# Nanobody replacements against a bacterial ASCH domain-containing protein

Target, the ASCH domain-containing protein: MTMKYSVPTLVVNIKQQFFAAILAQPRRKFIEYRDLTDYWETRLAKVGKPPFNLRLLNGMTPPVPEATVRVTKVVRKKRSKTIELHLGKVLNVKHWDRKKECPKR

Starting nanobody, numbered sequentially: QVQLVEYGGGSVQAGGYLRLSCVASGSLSRFFIMGWYRQAPGKERELVASIDGDYLTEYADSVKGRFTISRDNAKNTVYLQMNSLKPEDTAVYYCAARNDDNPEKQYWGQGTQVTVSS

Computed backbone of the complex, before any changes:
């Protein structure tokens, strides 16, 4: 089922080094990793199958850097107990200096 | 309606310790990040520490090695263990959190006073 007016969004916290890596140029075939746990399965169930958006928040220090990226594929690796979120287009970036790779005041 | 209530503030001498807790209620979804801010008189509110749903933490440089944030997801509670307290830690401490239902909204507690005397 396709939602006509919005794409579901999963909001996550992410450490600065990984936030920077997702936004670095060039960016192709990025994979964000999460633990394969009931917590993440519950959260992923709320947004359904890809495509959906992943809204990345880098901590809580205002103004909080954020980026929105498309998730194109979700892969579950049972042996390593990980979830792979395969990332596509970067849709929005706020409060982040891409050249310095640090929060923008 | 989401509510955050802080406990554990008070007065202590320099070098002492306090443990703050913040109990969250009224949310149907989990808080994907919780944290503590503080505001001293005449100063801007600043982040002290944060912890997410995977227990990833961040600390302000001024508190690293002295403060420890932790959380109990079953109780929707976040804690701040404050050791080796200094007079400059004197402030109102606020709990903050964000949930999945309205992730653009940061919820705040009413604050608890921490006073460290020399």
């Amino acid at each position: 089922m396709t939602m006509k007016y919005s794409v579901p969004t999963l909001v996550v916290n992410i450490k600065q080094q990984f936030f920077a890596a997702i936004l670095a140029q060039p960016r192709r075939k990025f994979i964000e990793y999460r633990d394969l746990t009931d917590y993440w399965e519950t959260r992923l169930a709320k947004v359904g199958k890809p495509p959906f958006n992943l809204r990345l928040l880098n901590g809580m220090t205002p103004p909080v850097p954020e980026a929105t990226v498309r998730v194109t594929k979700v892969v579950r690796k049972k042996r390593s107990k990980t979830i792979e979120l395969h990332l596509g287009k970067v849709l929005n970036v706020k409060h982040w200096d891409r050249k310095k790779e640090c929060p923008k005041r | 309606q989401v509510q955050l209530v802080e406990y554990g503030g008070g007065s202590v001498q320099a070098g002492g310790y306090l443990r703050l807790s913040c109990v969250a209620s009224g949310s149907l979804s989990r808080f994907f990040i919780m944290g503590w801010y503080r505001q001293a008189p005449g100063k801007e509110r600043e982040l002290v520490a944060s912890i997410d749903g995977d227990y990833l933490t961040e600390y302000a440089d001024s508190v690293k090695g002295r403060f420890t944030i932790s959380r109990d997801n079953a109780k929707n509670t976040v804690y701040l263990q404050m050791n080796s307290l200094k007079p400059e830690d004197t402030a109102v401490y606020y709990c903050a959190a964000r949930n999945d239902d309205n992730p653009e909204k940061q919820y705040w507690g009413q604050g608890t006073q921490v006073t460290v005397s020399s």

Nothing here is measured in a lab; all structures and outcomes are computer predictions.

## The CDR3 and CDR2 loops

Trial 1 makes the binder replacements D100E and Q106I in CDR3, and ranks worse than the starting design. The longer E100 keeps the salt bridge to target R43 and also reaches K46, while I106 settles against target M60. However, the pose shifts and binder D52 loses its hydrogen bond to target N13, which may outweigh the added charge pairing.

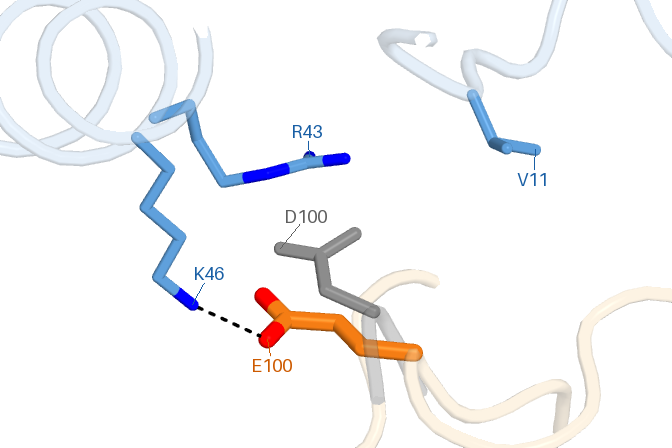
Binder D100E near target V11, R43 and K46, with the old side chain gray, the new one orange and target residues blue. The close-ups each come from a single predicted structure, whose polar contacts are dashed; a bond that most other predictions lack is treated as absent in the text.

Trial 2 combines L56S and E58N in CDR2 with E104G in CDR3, and comes out ahead in the prediction. Position 56 gives up its contact with target K15, binder N58 only grazes that lysine, and G104 cannot keep the salt bridge to target R55. Meanwhile, binder Y37 in the framework gains hydrogen bonds to target T61. The smaller side chains may allow better seating, though none can be credited individually. This becomes the current lead.

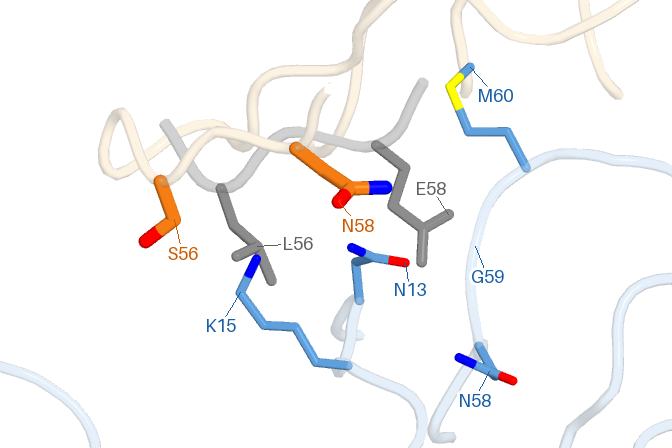
Binder E58N and L56S near target N13, K15, G59 and M60.

## CDR1 and the contacts around the target helices

Trial 3 tries F32L in CDR1, which is predicted to impair binding severely. The phenylalanine rests on target V11 and L57, both strand residues, whereas leucine reaches only V11. The hydrogen bonds from binder D52 to target N13 and from binder T57's backbone to target K15 also disappear. A broad ring seems necessary to cover this hydrophobic patch.

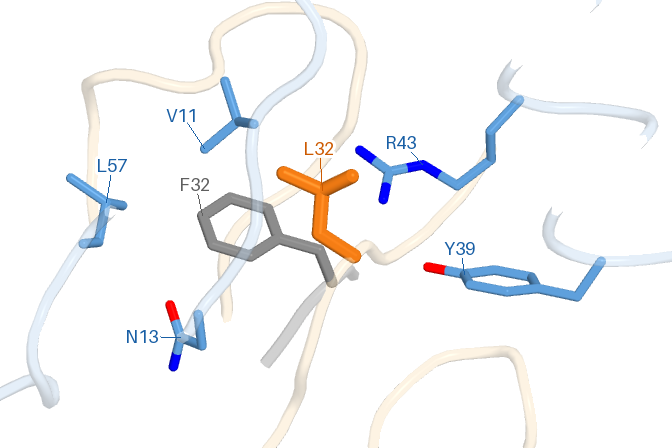
Binder F32L beside target V11, N13 and L57.

With D54Y in CDR2 and G104S in CDR3, trial 4 is much less likely to bind, by the model. In the current lead, D54 lies against target Y39 and W40 and hydrogen-bonds to W40, while G104 just brushes target R55. A bulky tyrosine might crowd the helix, but the model cannot place this variant reliably, so the cause is uncertain.

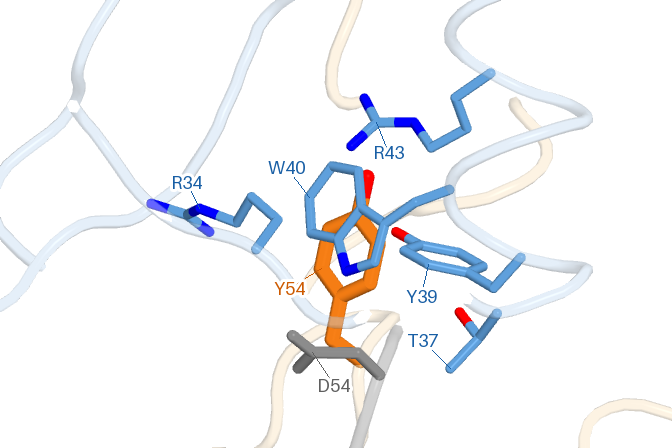
Binder D54Y, laid onto the earlier design's pose, near target R34, Y39 and W40.

Trial 5 pairs R30P with F32Y in CDR1 and falls far behind in the prediction. Position 30 leaves target Y39, position 32 leaves target V11 and L57, and neither finds a stable partner. Proline restricts the backbone and could pull the loop away, though this pair cannot separate its effect from tyrosine's.

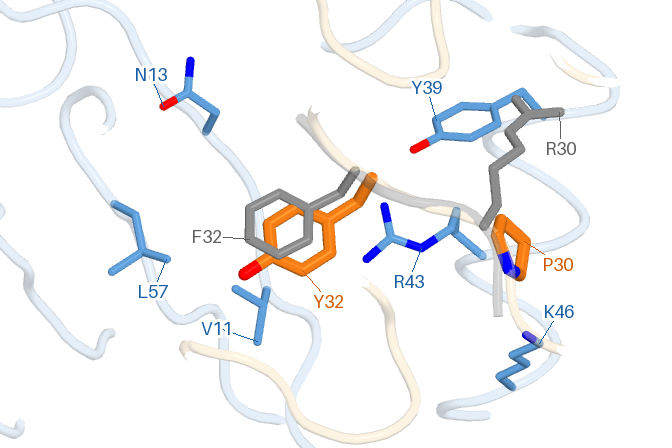
Binder F32Y and R30P near target V11, Y39, R43 and L57.

## CDR3 between the V11 strand and the M60 loop

Trial 6, D100E with Q106F, is computed to be strongly unfavorable. E100 retains the salt bridge to target R43 and adds a hydrogen bond to Y39. F106 spreads over target M60, P62 and V64, but cannot make glutamine's hydrogen bond to the M60 backbone. Binder Y37 also loses its bond to the target T61 side chain. The extra hydrophobic contact apparently does not compensate.

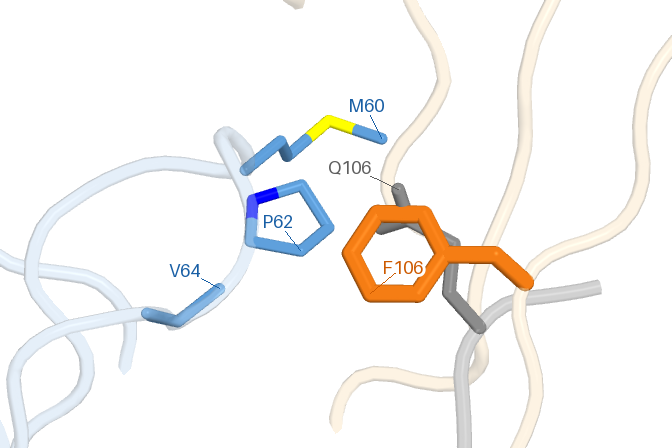
Binder Q106F beside target M60, P62 and V64.

In trial 7, D100V alone is predicted to improve binding. Valine trades the salt bridge with target R43 for contact with target V11, and binder F32 now touches target V12 as well. Exposed salt bridges often contribute little because water competes for both charges, so extending the hydrophobic patch is plausibly the better bargain. The current lead now includes V100.

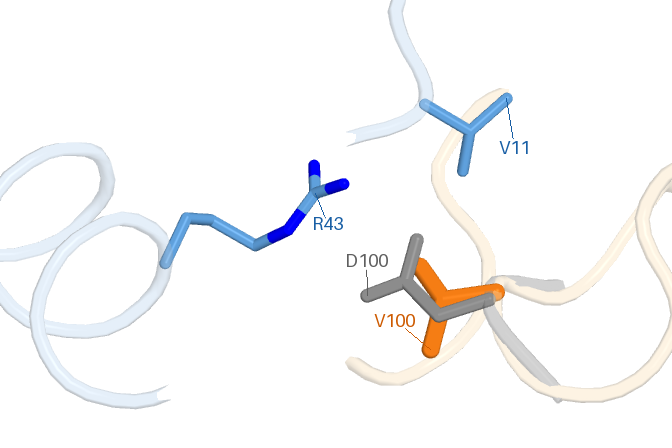
Binder D100V with target V11 and R43.

Trial 8 makes Q106I on its own and ranks far worse. Isoleucine sits against target M60 and P62, but the hydrogen bond to the M60 backbone is gone, as are binder Y37's bonds to target T61. As with phenylalanine, the likely problem is a nonpolar side chain where the loop's backbone offers a polar partner.

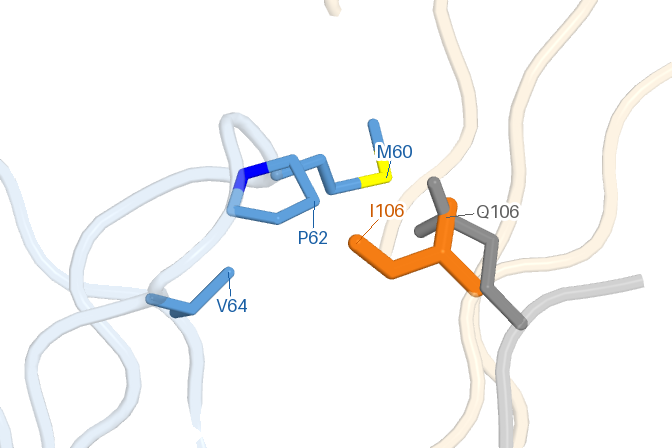
Binder Q106I next to target M60, P62 and V64.

Trial 9 brings together I33L in CDR1, V100E and Q106I, and comes out behind in the prediction. L33 touches target N13 and M60 just as isoleucine does. E100 swaps target V11 for salt bridges to R43 and K46, and I106 again lacks the bond to target M60's backbone. The drop is smaller than with Q106I alone, so the other replacements may jointly soften it.

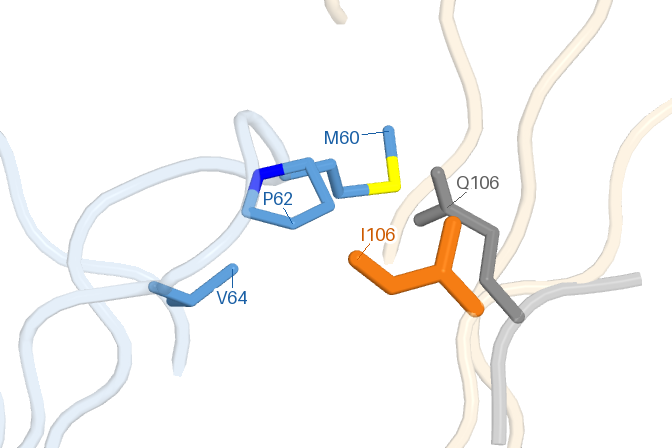
Binder Q106I in this combination, with target M60, P62 and V64.

## The hydrophobic strands and the CDR3 tip

Trial 10 joins F32L to R98I and N102R in CDR3, and is computed to be highly unfavorable. L32 holds target V11 and V12 but lets go of L57. I98 does reach target L57 and M60, at the expense of arginine's hydrogen bond to the M60 backbone. Position 102 has no lasting contact before or after. F32L already does badly alone, so the others' share is unclear.

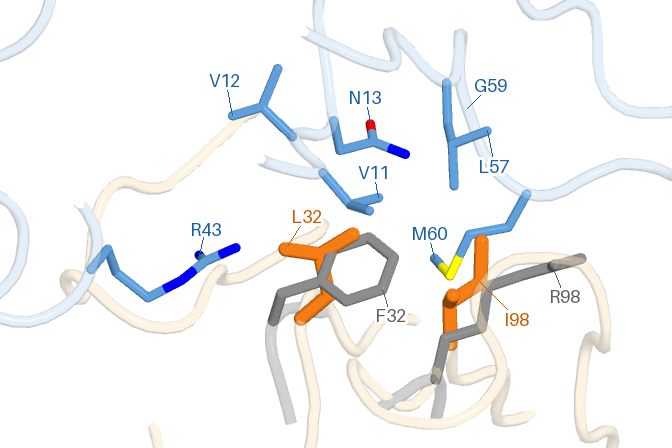
Binder F32L and R98I near target V11, V12, L57 and M60.

F32L and Q106I make up trial 11, which is predicted to impair binding greatly. Position 32 keeps only target V11, dropping V12 and L57, while I106 contacts target M60 and P62 without the backbone hydrogen bond. Both changes are costly separately, and the same local losses recur here.

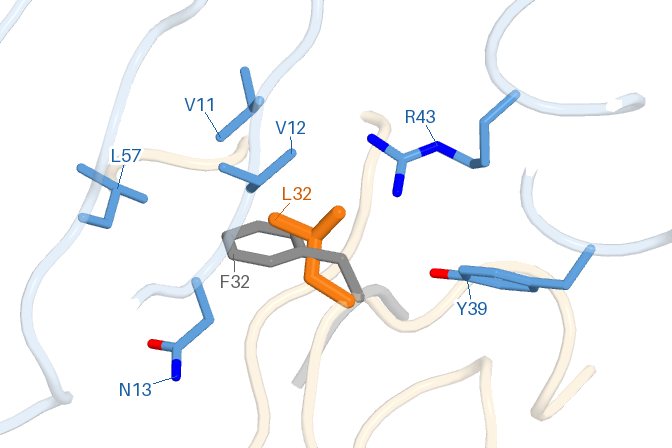
Binder F32L near target V11, V12 and L57.

Trial 12 isolates N102R, leaving the design less likely to bind, by the model. Neither asparagine nor arginine holds a target contact. Yet binder F32 comes off target V11, V12 and L57, while binder R30 and F31 lean onto target Y39. The effect looks indirect, perhaps passed from CDR3 to CDR1.

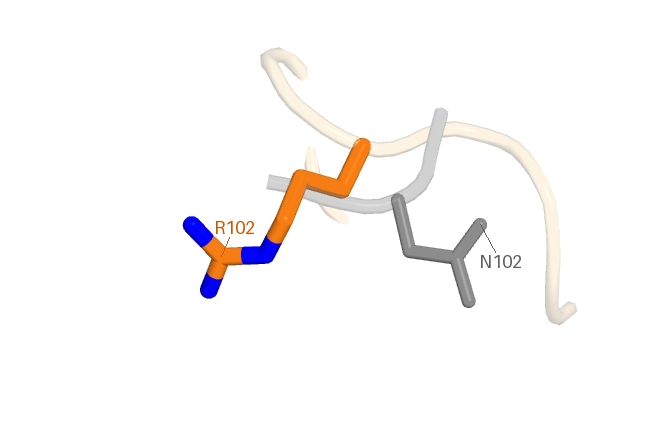
Binder N102R, with no target residue close enough to draw.

Trial 13 introduces S29E in CDR1 and P103M in CDR3, and ranks much worse. Position 29 loses its faint contact with target Y39. M103 makes a backbone hydrogen bond to target R55 but abandons proline's contact with V11, and binder F32 slips off target L57. Losing proline's rigidity could unsettle this patch, although S29E may contribute.

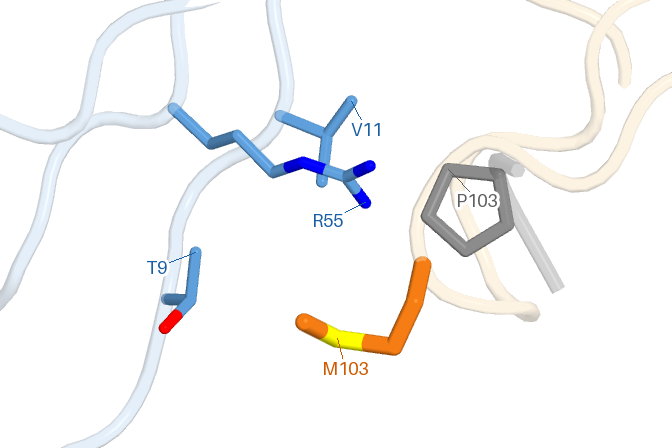
Binder P103M near target T9, V11 and R55.

In trial 14, N99L in CDR3 lands far behind in the prediction. Neither residue engages the target consistently, but binder Y37 exchanges its hydrogen bonds to target T61 for one to the M60 backbone. These contacts do not explain so large a drop; asparagine may help shape the loop.

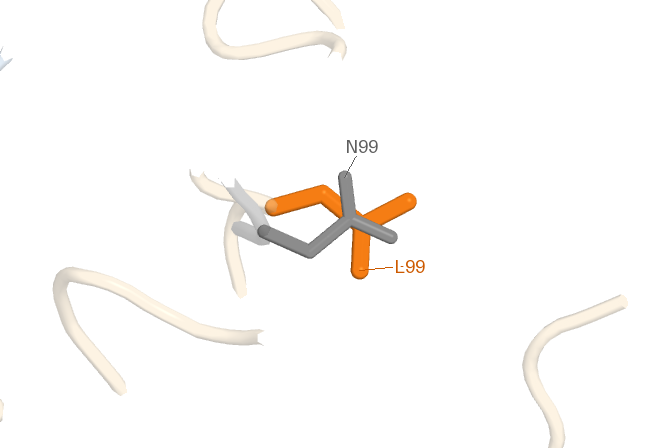
Binder N99L, with no target residue within drawing range.

## CDR1 and CDR2 across the target face

Trial 15 pairs R30T with F32Y and is computed to be favorable. R30 places a positive charge near target K46, whereas the small, neutral T30 nestles against target Y39 and R43. Y32 preserves the ring's contacts with target V11, V12 and L57 and adds N13. Tyrosine fares differently here than in trial 5, perhaps because its neighbor is threonine rather than proline, though V100 is also present now. Both replacements join the current lead.

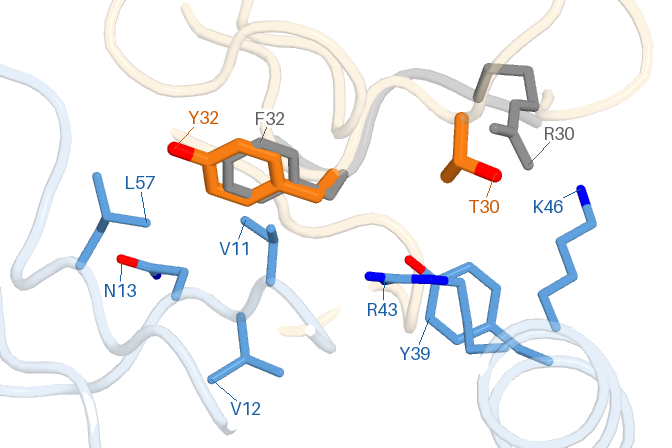
Binder F32Y and R30T among target V11, V12, N13, Y39, R43 and L57.

Trial 16, S50T in CDR2, ranks about level with the current lead and is not kept. Threonine's extra methyl group turns a glancing contact with target M60 into a fuller one, but binder V100 loses target V11. The gain and loss may cancel.

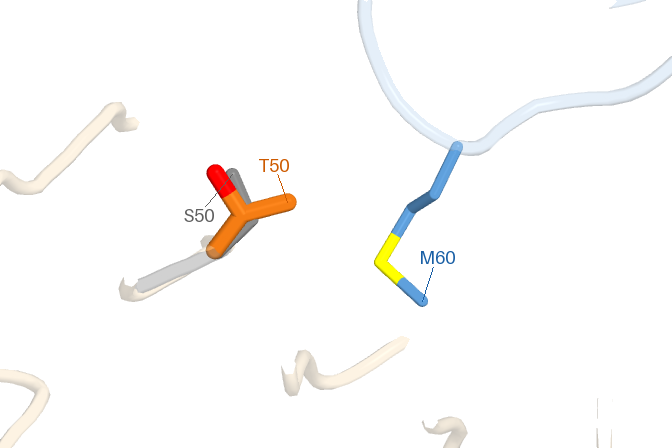
Binder S50T beside target M60.

## What the target wants from a binder

The best design overall comes from trial 15 and carries R30T, F32Y, L56S, E58N, D100V and E104G. It ranks far better than the start, with a confidently predicted interface.

Its sequence: QVQLVEYGGGSVQAGGYLRLSCVASGSLSTFYIMGWYRQAPGKERELVASIDGDYSTNYADSVKGRFTISRDNAKNTVYLQMNSLKPEDTAVYYCAARNVDNPGKQYWGQGTQVTVSS

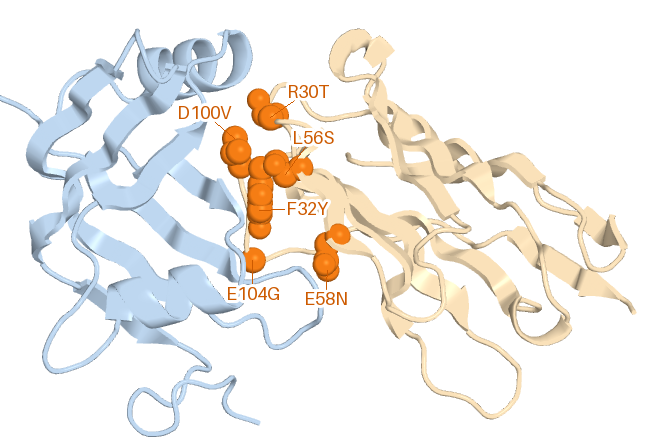
The final complex, with the target pale blue, the binder pale orange and side chains that differ from the start as orange spheres.

On the target strands, the predictions favor an aromatic ring at binder position 32 covering V11, V12 and L57, supported by compact nonpolar residues, V100 and P103, against V11. Beside the target's helical Y39 and R43, the small, neutral T30 is favored together with Y32.

At the target's M60 loop, the predictions favor side chains that can hydrogen-bond: binder Q106, R98 and Y37 all bond to the M60 backbone, and Y37 also engages T61. Binder I33 and L47 supply hydrophobic contact with the methionine. The best design also keeps binder D52 bonded to target N13, D54 to target W40, and T57's backbone to target K15.

The predictions argue against leucine at binder position 32 and hydrophobic replacements at 106, and less conclusively against proline at 30, tyrosine at 54 or losing P103. They also favor leaving binder N99 and N102 alone, although neither steadily touches the target. Salt bridges to target R43 and R55 appear dispensable, since designs that give them up are predicted to bind better.